# A minibinder against a Sphingomonadales nuclease

The starting design is a 74-residue helical minibinder with an acidic tail, set against a nuclease from Sphingomonadales. Nothing here was measured: the structures and the effects on binding are all computed predictions.

Target: MLFLMALLAAGPFSCTVTRVHDGDGPLWCSNGIKVRIAGVQAPDFESAAPCHRSDSRRANYICNDAAAARSQQIVERIVLHQTMTCQPMGTSYSRVVARCTLGDGRSLSCAVVTAGAAVRWDRYWRQYRMGECR

Starting binder: QPEQVDLTPSQRTAIAILLTMFIHEGRKKFGMSKEEAKEVVRKAAGYLSPKDFKALIAYVEDDDDDDDEDDQAQ

Predicted starting complex, target first:
């Protein structure tokens, strides 16, 4: 097993979404992977850990329960119980940051931005070479 | 301190993903304990970046409520 794993490069993986935490993820995949939606930022629930940070990074987050719930519901309508193909970009904490393509061919990151669930996080949008939304 | 195997970042990410799926299946279907899952991660430590090692240990310990989004690590 480890020998074969050492020969692999990070290629796309399938994610069938079973649960959505908030508008930028995590999305729980049926295979055990948690996906963070690449290059976007959404409001966080006020009880969430980012909203209790005491350092300068706290300013990176919008902490609002109503906005987070609205964003979560929008993303659920797009992805819940759907299967996506995801290209991993790296890891963030316990999550895989991924660029995912929906079954209809749309970029997931673009779909959630267009639907108003999240905004582009320009630094990471550029880092992940995510192009223009169509 | 395990010595790092000479792998590309992409290969290390692939290993982290495959280990996550392996542990998920082991935990869900084959009775793998949290302690056994952590030992798998420790034995694979030389194949993982330090960040991925920490993330996999946290994944094994996680109760589904960890939503700390440190996007500096993207």
């Amino acid at each position: 097993m480890l020998f074969l794993m050492a020969l692999l490069a990070a290629g796309p993986f399938s994610c069938t979404v079973t649960r959505v935490h908030d508008g930028d993820g995590p999305l729980w995949c049926s295979n055990g992977i948690k996906v963070r939606i690449a290059g976007v930022q959404a409001p966080d629930f006020e009880s969430a850990a980012p909203c209790h940070r005491s350092d300068s990074r706290r300013a990176n987050y919008i902490c609002n329960d109503a906005a987070a719930a609205r964003s979560q519901q929008i993303v659920e309508r797009i992805v819940l119980h759907q299967t996506m193909t995801c290209q991993p970009m790296g890891t963030s904490y316990s999550r895989v940051v991924a660029r995912c393509t929906l079954g209809d061919g749309r970029s997931l990151s673009c779909a959630v931005v267009t639907a108003g669930a999240a905004v582009r996080w320009d630094r990471y949008w550029r880092q992940y070479r995510m192009g223009e939304c169509r | 301190q395990p010595e790092q195997v000479d792998l590309t970042p992409s290969q290390r990410t692939a290993i982290a993903i495959l280990l996550t799926m392996f542990i998920h299946e082991g935990r869900k279907k084959f009775g793998m304990s949290k302690e056994e899952a952590k030992e798998v991660v420790r034995k694979a430590a030389g194949y993982l970046s330090p960040k991925d090692f920490k993330a996999l240990i946290a994944y094994v310990e996680d109760d589904d409520d960890d939503d700390d989004e440190d996007d500096q690590a993207q």

Helix 1 of the binder crosses a largely nonpolar surface, with its Ile17 against target Phe13, Ile33, Pro88 and Val96. Helix 3 lies beside target Thr91, Tyr93 and Ser94. The tail runs on toward the target's Arg36, Arg57 and Arg95, ending near its Tyr124 and Tyr128. This design is the first running best, and each trial is made from, and compared with, the running best at that point.

## 1. D52I + D67E

Binder Asp52, in helix 3, hydrogen-bonds to target Thr91, while Asp67 in the tail bonds to target His21. Predicted affinity falls, and the variant has no reliable pose. Isoleucine cannot make the side-chain bond and glutamate may overreach its partner, but either edit could be responsible.

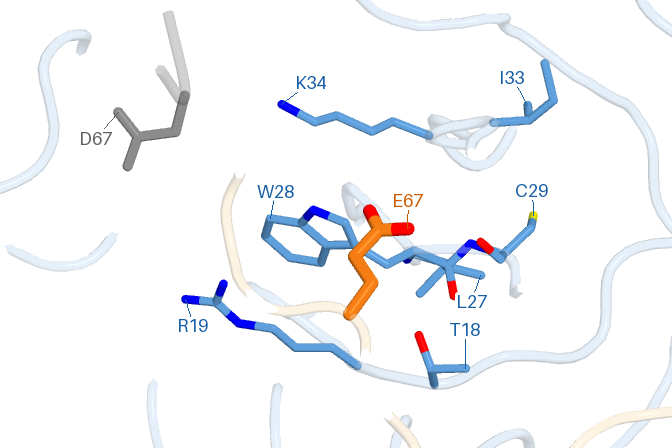
D67E laid onto the earlier pose, with the old side chain gray, the new one orange, and target residues including Arg19, Trp28 and Lys34 blue. Each close-up shows one of several predicted models, with close polar atoms joined by dashes; some don't hold up in repeat predictions, and the text doesn't count them.

## 2. T13V

Thr13, on binder helix 1, rests against target Ala10 and Gly90. Valine is expected to hurt badly, and the model can no longer place the binder with certainty. The two side chains are nearly the same shape, which suggests that the hydroxyl matters, although the contacts do not show why.

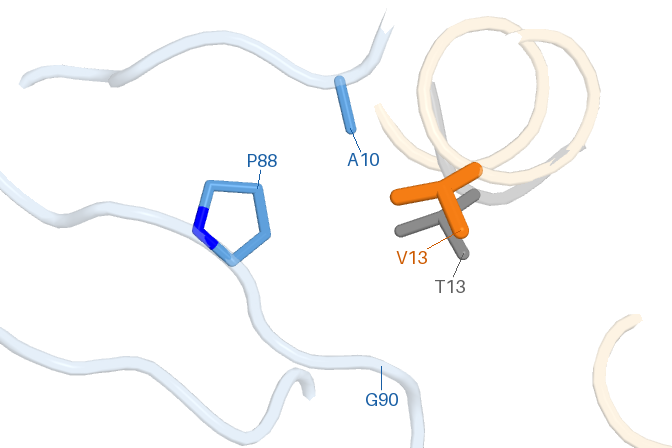
T13V laid onto the earlier pose, beside target Ala10, Pro88 and Gly90.

## 3. K51Q + Q72M

Lys51, in binder helix 3, has no lasting target contact, while the tail's Gln72 makes a backbone hydrogen bond to target Tyr124. The variant is much less likely to bind, by the model, and its placement is uncertain. Methionine could keep a backbone bond, so the old contacts do not explain the loss.

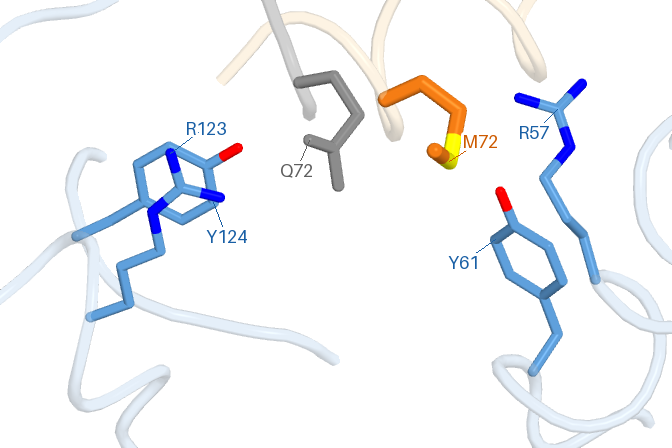
Q72M with target Arg57, Tyr61, Arg123 and Tyr124.

## 4. M21Q + E69D

Binder Met21, in helix 1, lies against target Asn31 and Ile33, and the tail's Glu69 bonds through its backbone to target Tyr61. Predicted affinity falls sharply. With no dependable pose, the added polarity on the helix cannot be separated from the shorter side chain in the tail.

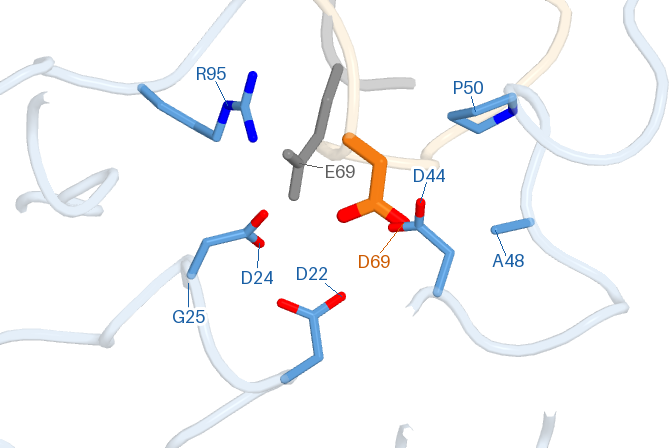
E69D among target residues including Asp22, Asp24, Asp44 and Arg95.

## 5. S10Q

Ser10, early in binder helix 1, hydrogen-bonds to the backbone of target Ala10 through both its hydroxyl and its main chain. Glutamine is expected to hurt. No clear pose emerges, but a longer side chain probably fits poorly where two backbones come so close.

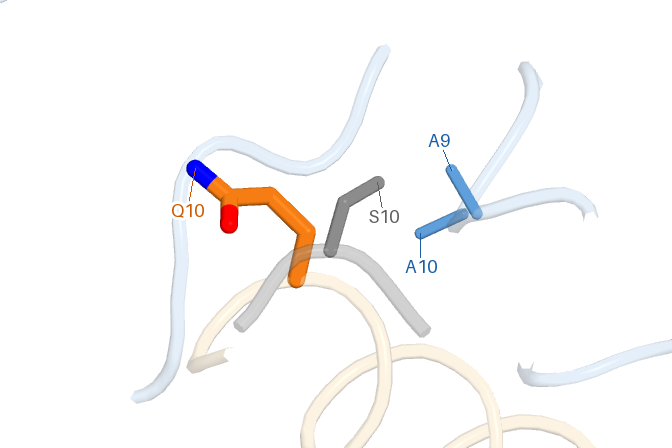
S10Q beside target Ala9 and Ala10.

## 6. M21Q + A55S

Binder Met21 touches target Asn31 and Ile33, and Ala55 on helix 3 sits against target Tyr93 and Ser94. By the model, this pair is far less likely to bind, and the pose is unresolved. Both edits make a packing residue more polar, but neither can be blamed alone.

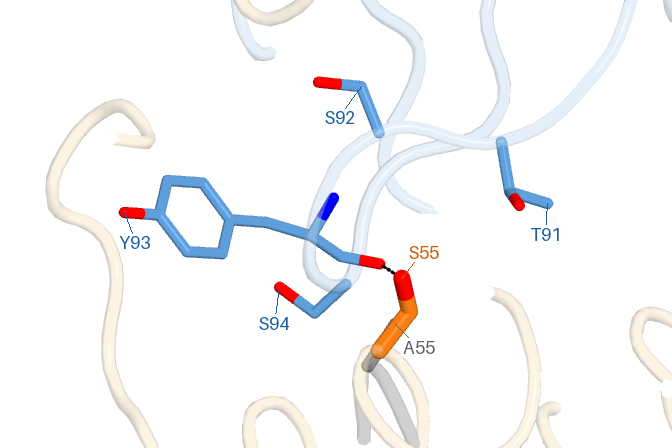
A55S with target Thr91, Ser92, Tyr93 and Ser94.

## 7. D66P + E69G

Both tail residues bond through their backbones, Asp66 to target Arg95 and Glu69 to target Tyr61. Predicted affinity rises greatly, and the pair becomes the running best.

The pose shifts. Binder Pro66 only grazes target Ala49 and Pro50, and Gly69 makes similarly light contacts. Binder Asp65 now bonds to target Arg95, and binder Asp71 trades a salt bridge with target Arg36 for one with Arg57. Proline restricts the backbone and glycine frees it, so together they may reshape the tail to suit their neighbours.

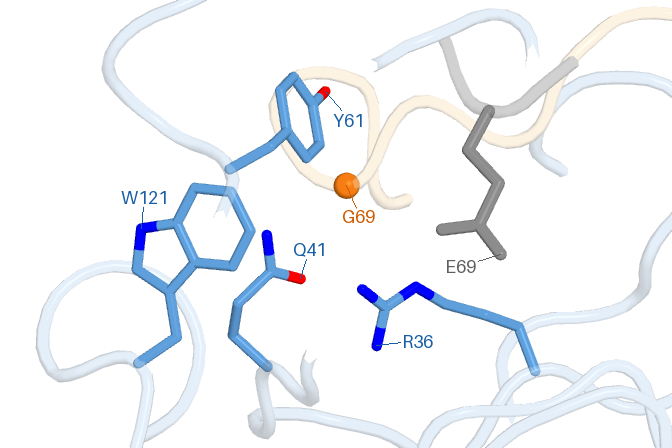
E69G with the old binder laid onto the new pose, near target Arg36, Gln41, Tyr61 and Trp121.

## 8. D64H

In this pose the tail's Asp64 forms a salt bridge with target Lys34 and a hydrogen bond to target Ser94. Histidine is expected to hurt. It finds no steady partner, and the tail's new links to target Arg95 and Arg57 disappear too. Losing one polar anchor seems to loosen others.

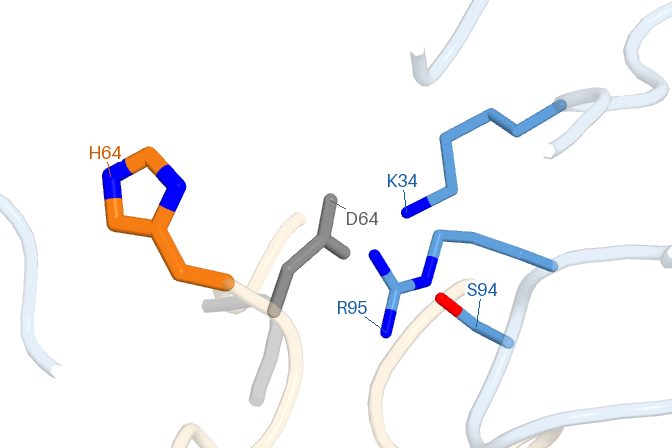
D64H with target Lys34, Ser94 and Arg95.

## 9. D65V

Binder Asp65 holds target Arg95 through a backbone hydrogen bond. The valine variant is more likely to bind, by the model, and is carried forward.

The backbone of Val65 bonds to target Lys34 instead. Binder Asp64 leaves target Lys34 and Ser94 for a salt bridge with Arg19, and binder Asp63 gains a backbone bond to target Trp28. The benefit probably comes from realigning the tail along these strands, perhaps because valine favors an extended backbone.

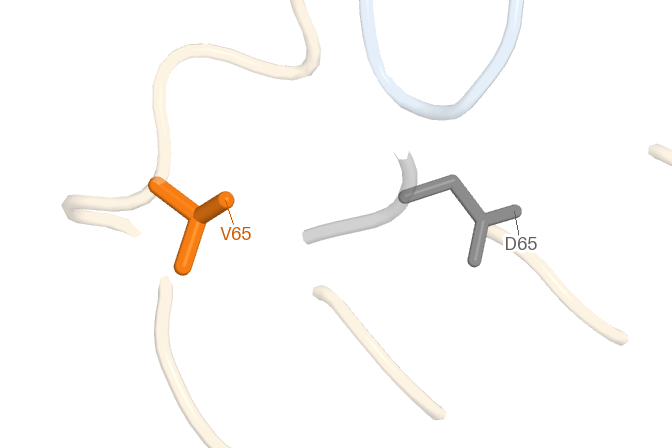
D65V with the old binder laid onto the new pose and no target residue near enough to draw.

## 10. Q11Y + Q72D

Gln11, on binder helix 1, brushes target Ala6 and Leu8. Binder Gln72 now nestles among target Arg36, Val97, Tyr124 and Tyr128, bonding to the backbone of Gly39. Predicted affinity falls steeply, leaving no trustworthy pose. Aspartate lacks glutamine's reach and its hydrogen-bond donor, though the bulky tyrosine may also contribute.

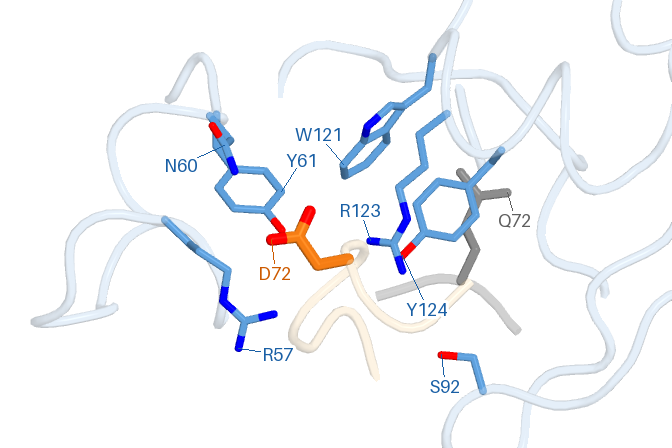
Q72D laid onto the earlier pose, near target residues including Arg57, Trp121 and Tyr124.

## 11. Q72V

This trial changes only binder Gln72, with its packing near the target's tyrosines and its bond to target Gly39. The edit is expected to hurt severely. Val72 makes only a backbone bond to target Tyr124, while binder Gln74 moves into the vacated site and binder Asp67 loses its salt bridge with target Lys34. The site appears to prefer glutamine, even at the cost of pulling the tail out of register.

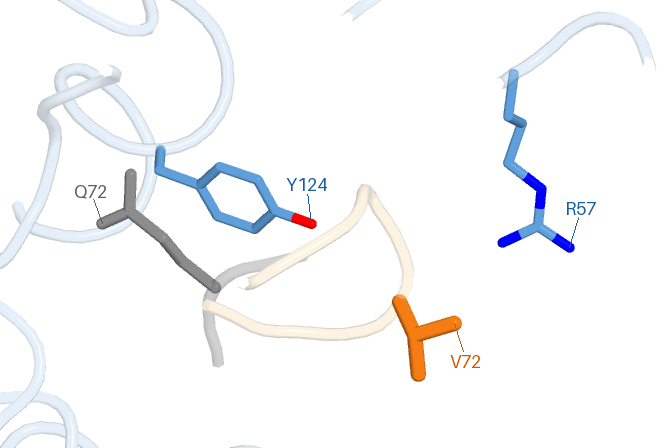
Q72V with the old binder laid onto the new pose, beside target Arg57 and Tyr124.

## 12. D64L

The tail's Asp64 is paired with target Arg19 in a salt bridge. With leucine, predicted affinity falls a long way. Leu64 merely skims target Arg19 and Trp28, and binder Asp68 and Asp71 end up near target Asp22 and Asp24, respectively. Without its polar anchor, the tail seems to slip into charge repulsion.

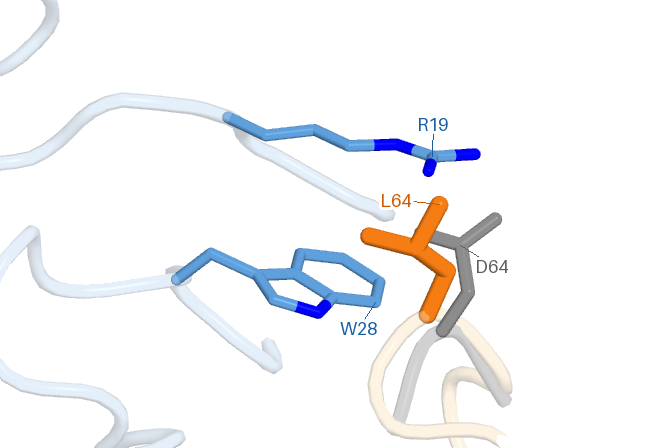
D64L beside target Arg19 and Trp28.

## 13. M21Q + V65D

Binder Met21 leans on target Asn31 and Ile33, and binder Val65 has its backbone bond to target Lys34. The variant is much less likely to bind, by the model, and has no settled pose. V65D undoes the gain of trial 9, which plausibly explains part of the loss, though it is not isolated here.

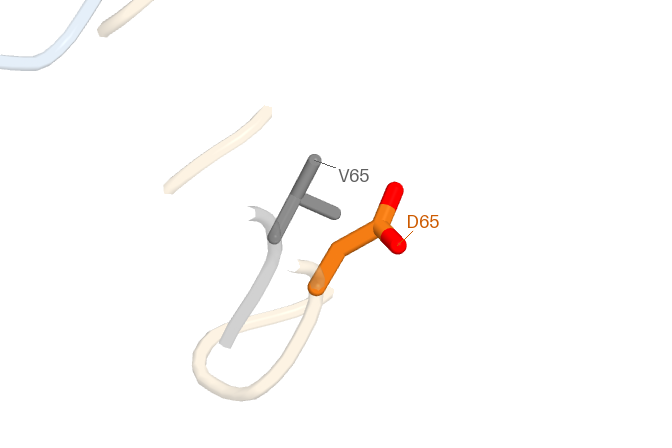
V65D, with no target residue close enough to show.

## 14. S10Y + P66W

Binder Ser10 bonds to the backbone of target Ala10, and the tail's Pro66 now rests on target His21, Pro26 and Trp28. The pair is expected to hurt greatly, and the binder cannot be placed reliably. Either large ring could crowd a close contact, and tryptophan also removes proline's constraint on the backbone.

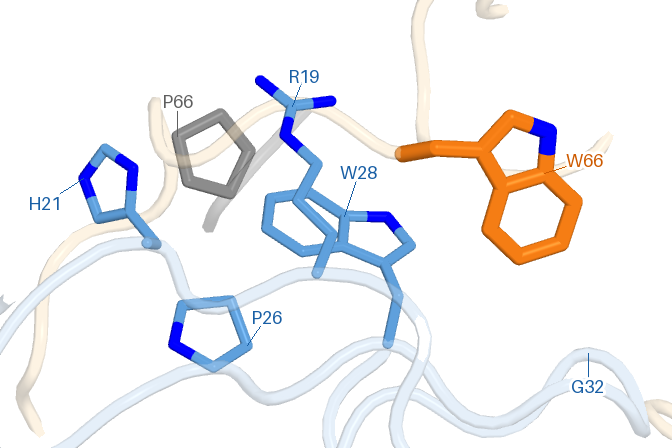
P66W laid onto the earlier pose, near target residues including His21, Pro26 and Trp28.

## 15. L7F

Leu7, in the binder loop before helix 1, makes no consistent target contact. Predicted affinity is about unchanged, so the edit is not kept. Phe7 reaches target Ala6, but such a small contact at the edge apparently adds little.

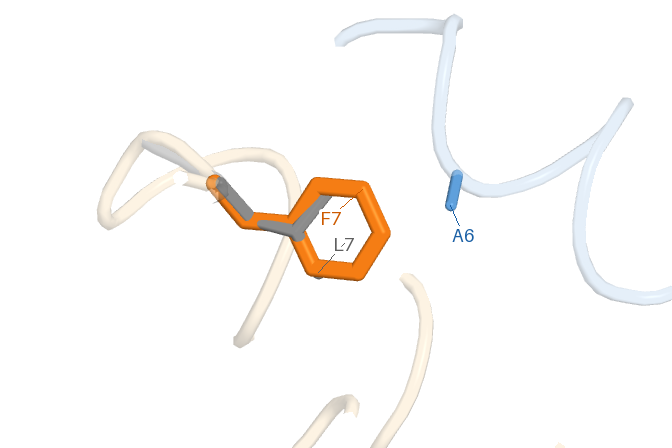
L7F beside target Ala6.

## 16. D64N + D68N

Binder Asp64 pairs with target Arg19, while binder Asp68 hydrogen-bonds to target His21 and touches Ala48. By the model, the variant is about as likely to bind, and the running best stands.

Asn64 still hydrogen-bonds to target Arg19, Asn68 lies against target His21, and binder Asp70 gains a salt bridge with target Arg57. Set beside histidine and leucine, this suggests that position 64 needs a small polar group more than a charge, although the new bridge could mask a cost.

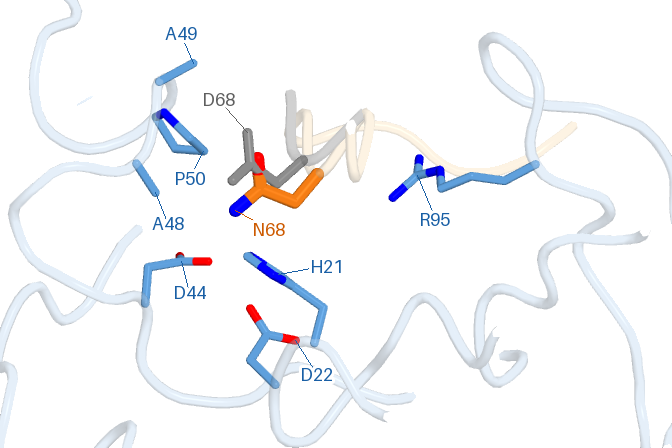
D68N among target residues including His21, Asp22, Ala48 and Arg95.

## 17. A16F + M21Q

On binder helix 1, Ala16 scarcely reaches target Thr91, and Met21 contacts target Asn31 and Ile33. Predicted affinity rises, and both edits enter the running best.

Phe16 spreads across target Thr91, Ser94 and Val96, and Gln21 keeps methionine's partners, though binder Ile17 loses touch with target Ile33. The ring plausibly fills space that alanine leaves empty, but neither edit is tested alone. Glutamine at 21, present in three losing pairs, is at least tolerated in this one.

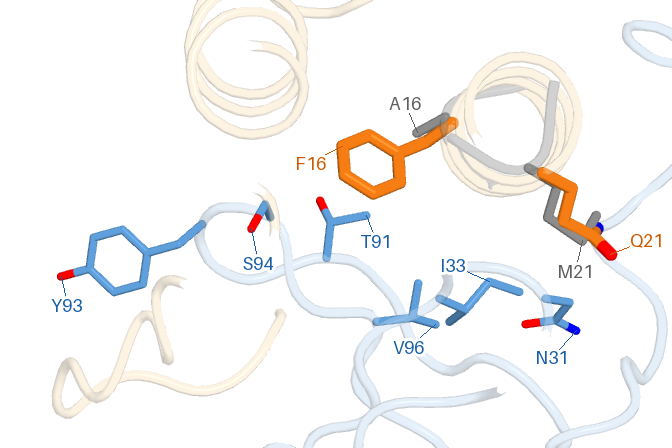
A16F + M21Q with target residues including Asn31, Ile33, Thr91, Ser94 and Val96.

## 18. D71N

The tail's Asp71 has a salt bridge with target Arg57 and backbone bonds to target Ser92 and Arg95. Asparagine is expected neither to help nor to hurt appreciably, and is not kept. The bridge goes but the backbone bonds remain, suggesting that the charge is dispensable here.

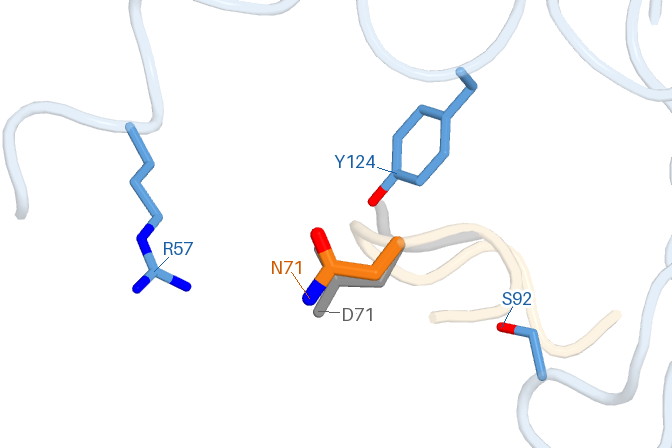
D71N with target Arg57, Ser92 and Tyr124.

## The resulting design and what the target wants

The overall best is the design from trial 17, carrying A16F + M21Q + D65V + D66P + E69G. Its predicted affinity is far above that of the start, and its modelled interface is well defined.

Final binder: QPEQVDLTPSQRTAIFILLTQFIHEGRKKFGMSKEEAKEVVRKAAGYLSPKDFKALIAYVEDDDVPDDGDDQAQ

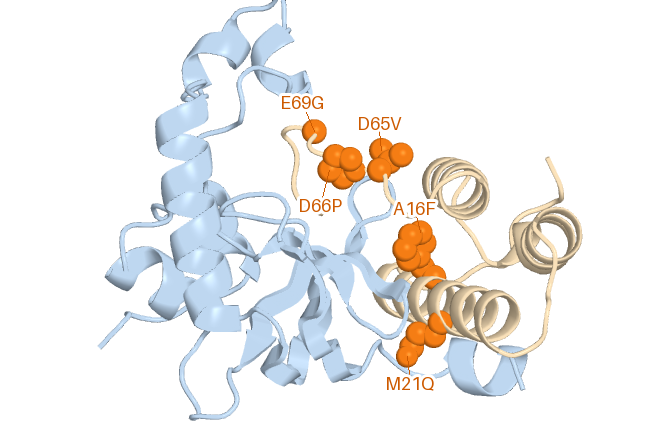
The whole final complex, with the target pale blue, the binder pale orange, and side chains that differ from the start as orange spheres.

On the binder's helices, the predictions favor small hydroxyl-bearing residues at 10 and 13, close to target Ala10, and large nonpolar ones at 16 and 17, over the strands around target Val96. The support for Phe16 comes only alongside Gln21, and that for Ile17 only from its contacts. Binder Asp52 and Ala55 hold helix 3 against the target stretch from Thr91 to Ser94, though neither is varied alone.

In the tail, shape and hydrogen bonding seem to count for more than total negative charge. The predictions favor Val65, the Pro66 and Gly69 pair, aspartate or asparagine at 64 facing target Arg19, and glutamine at 72 reaching the backbone of target Gly39. They argue against bulk at 10, valine at 13 or 72, histidine or leucine at 64, and changes that bring the tail's acids close to target Asp22 and Asp24.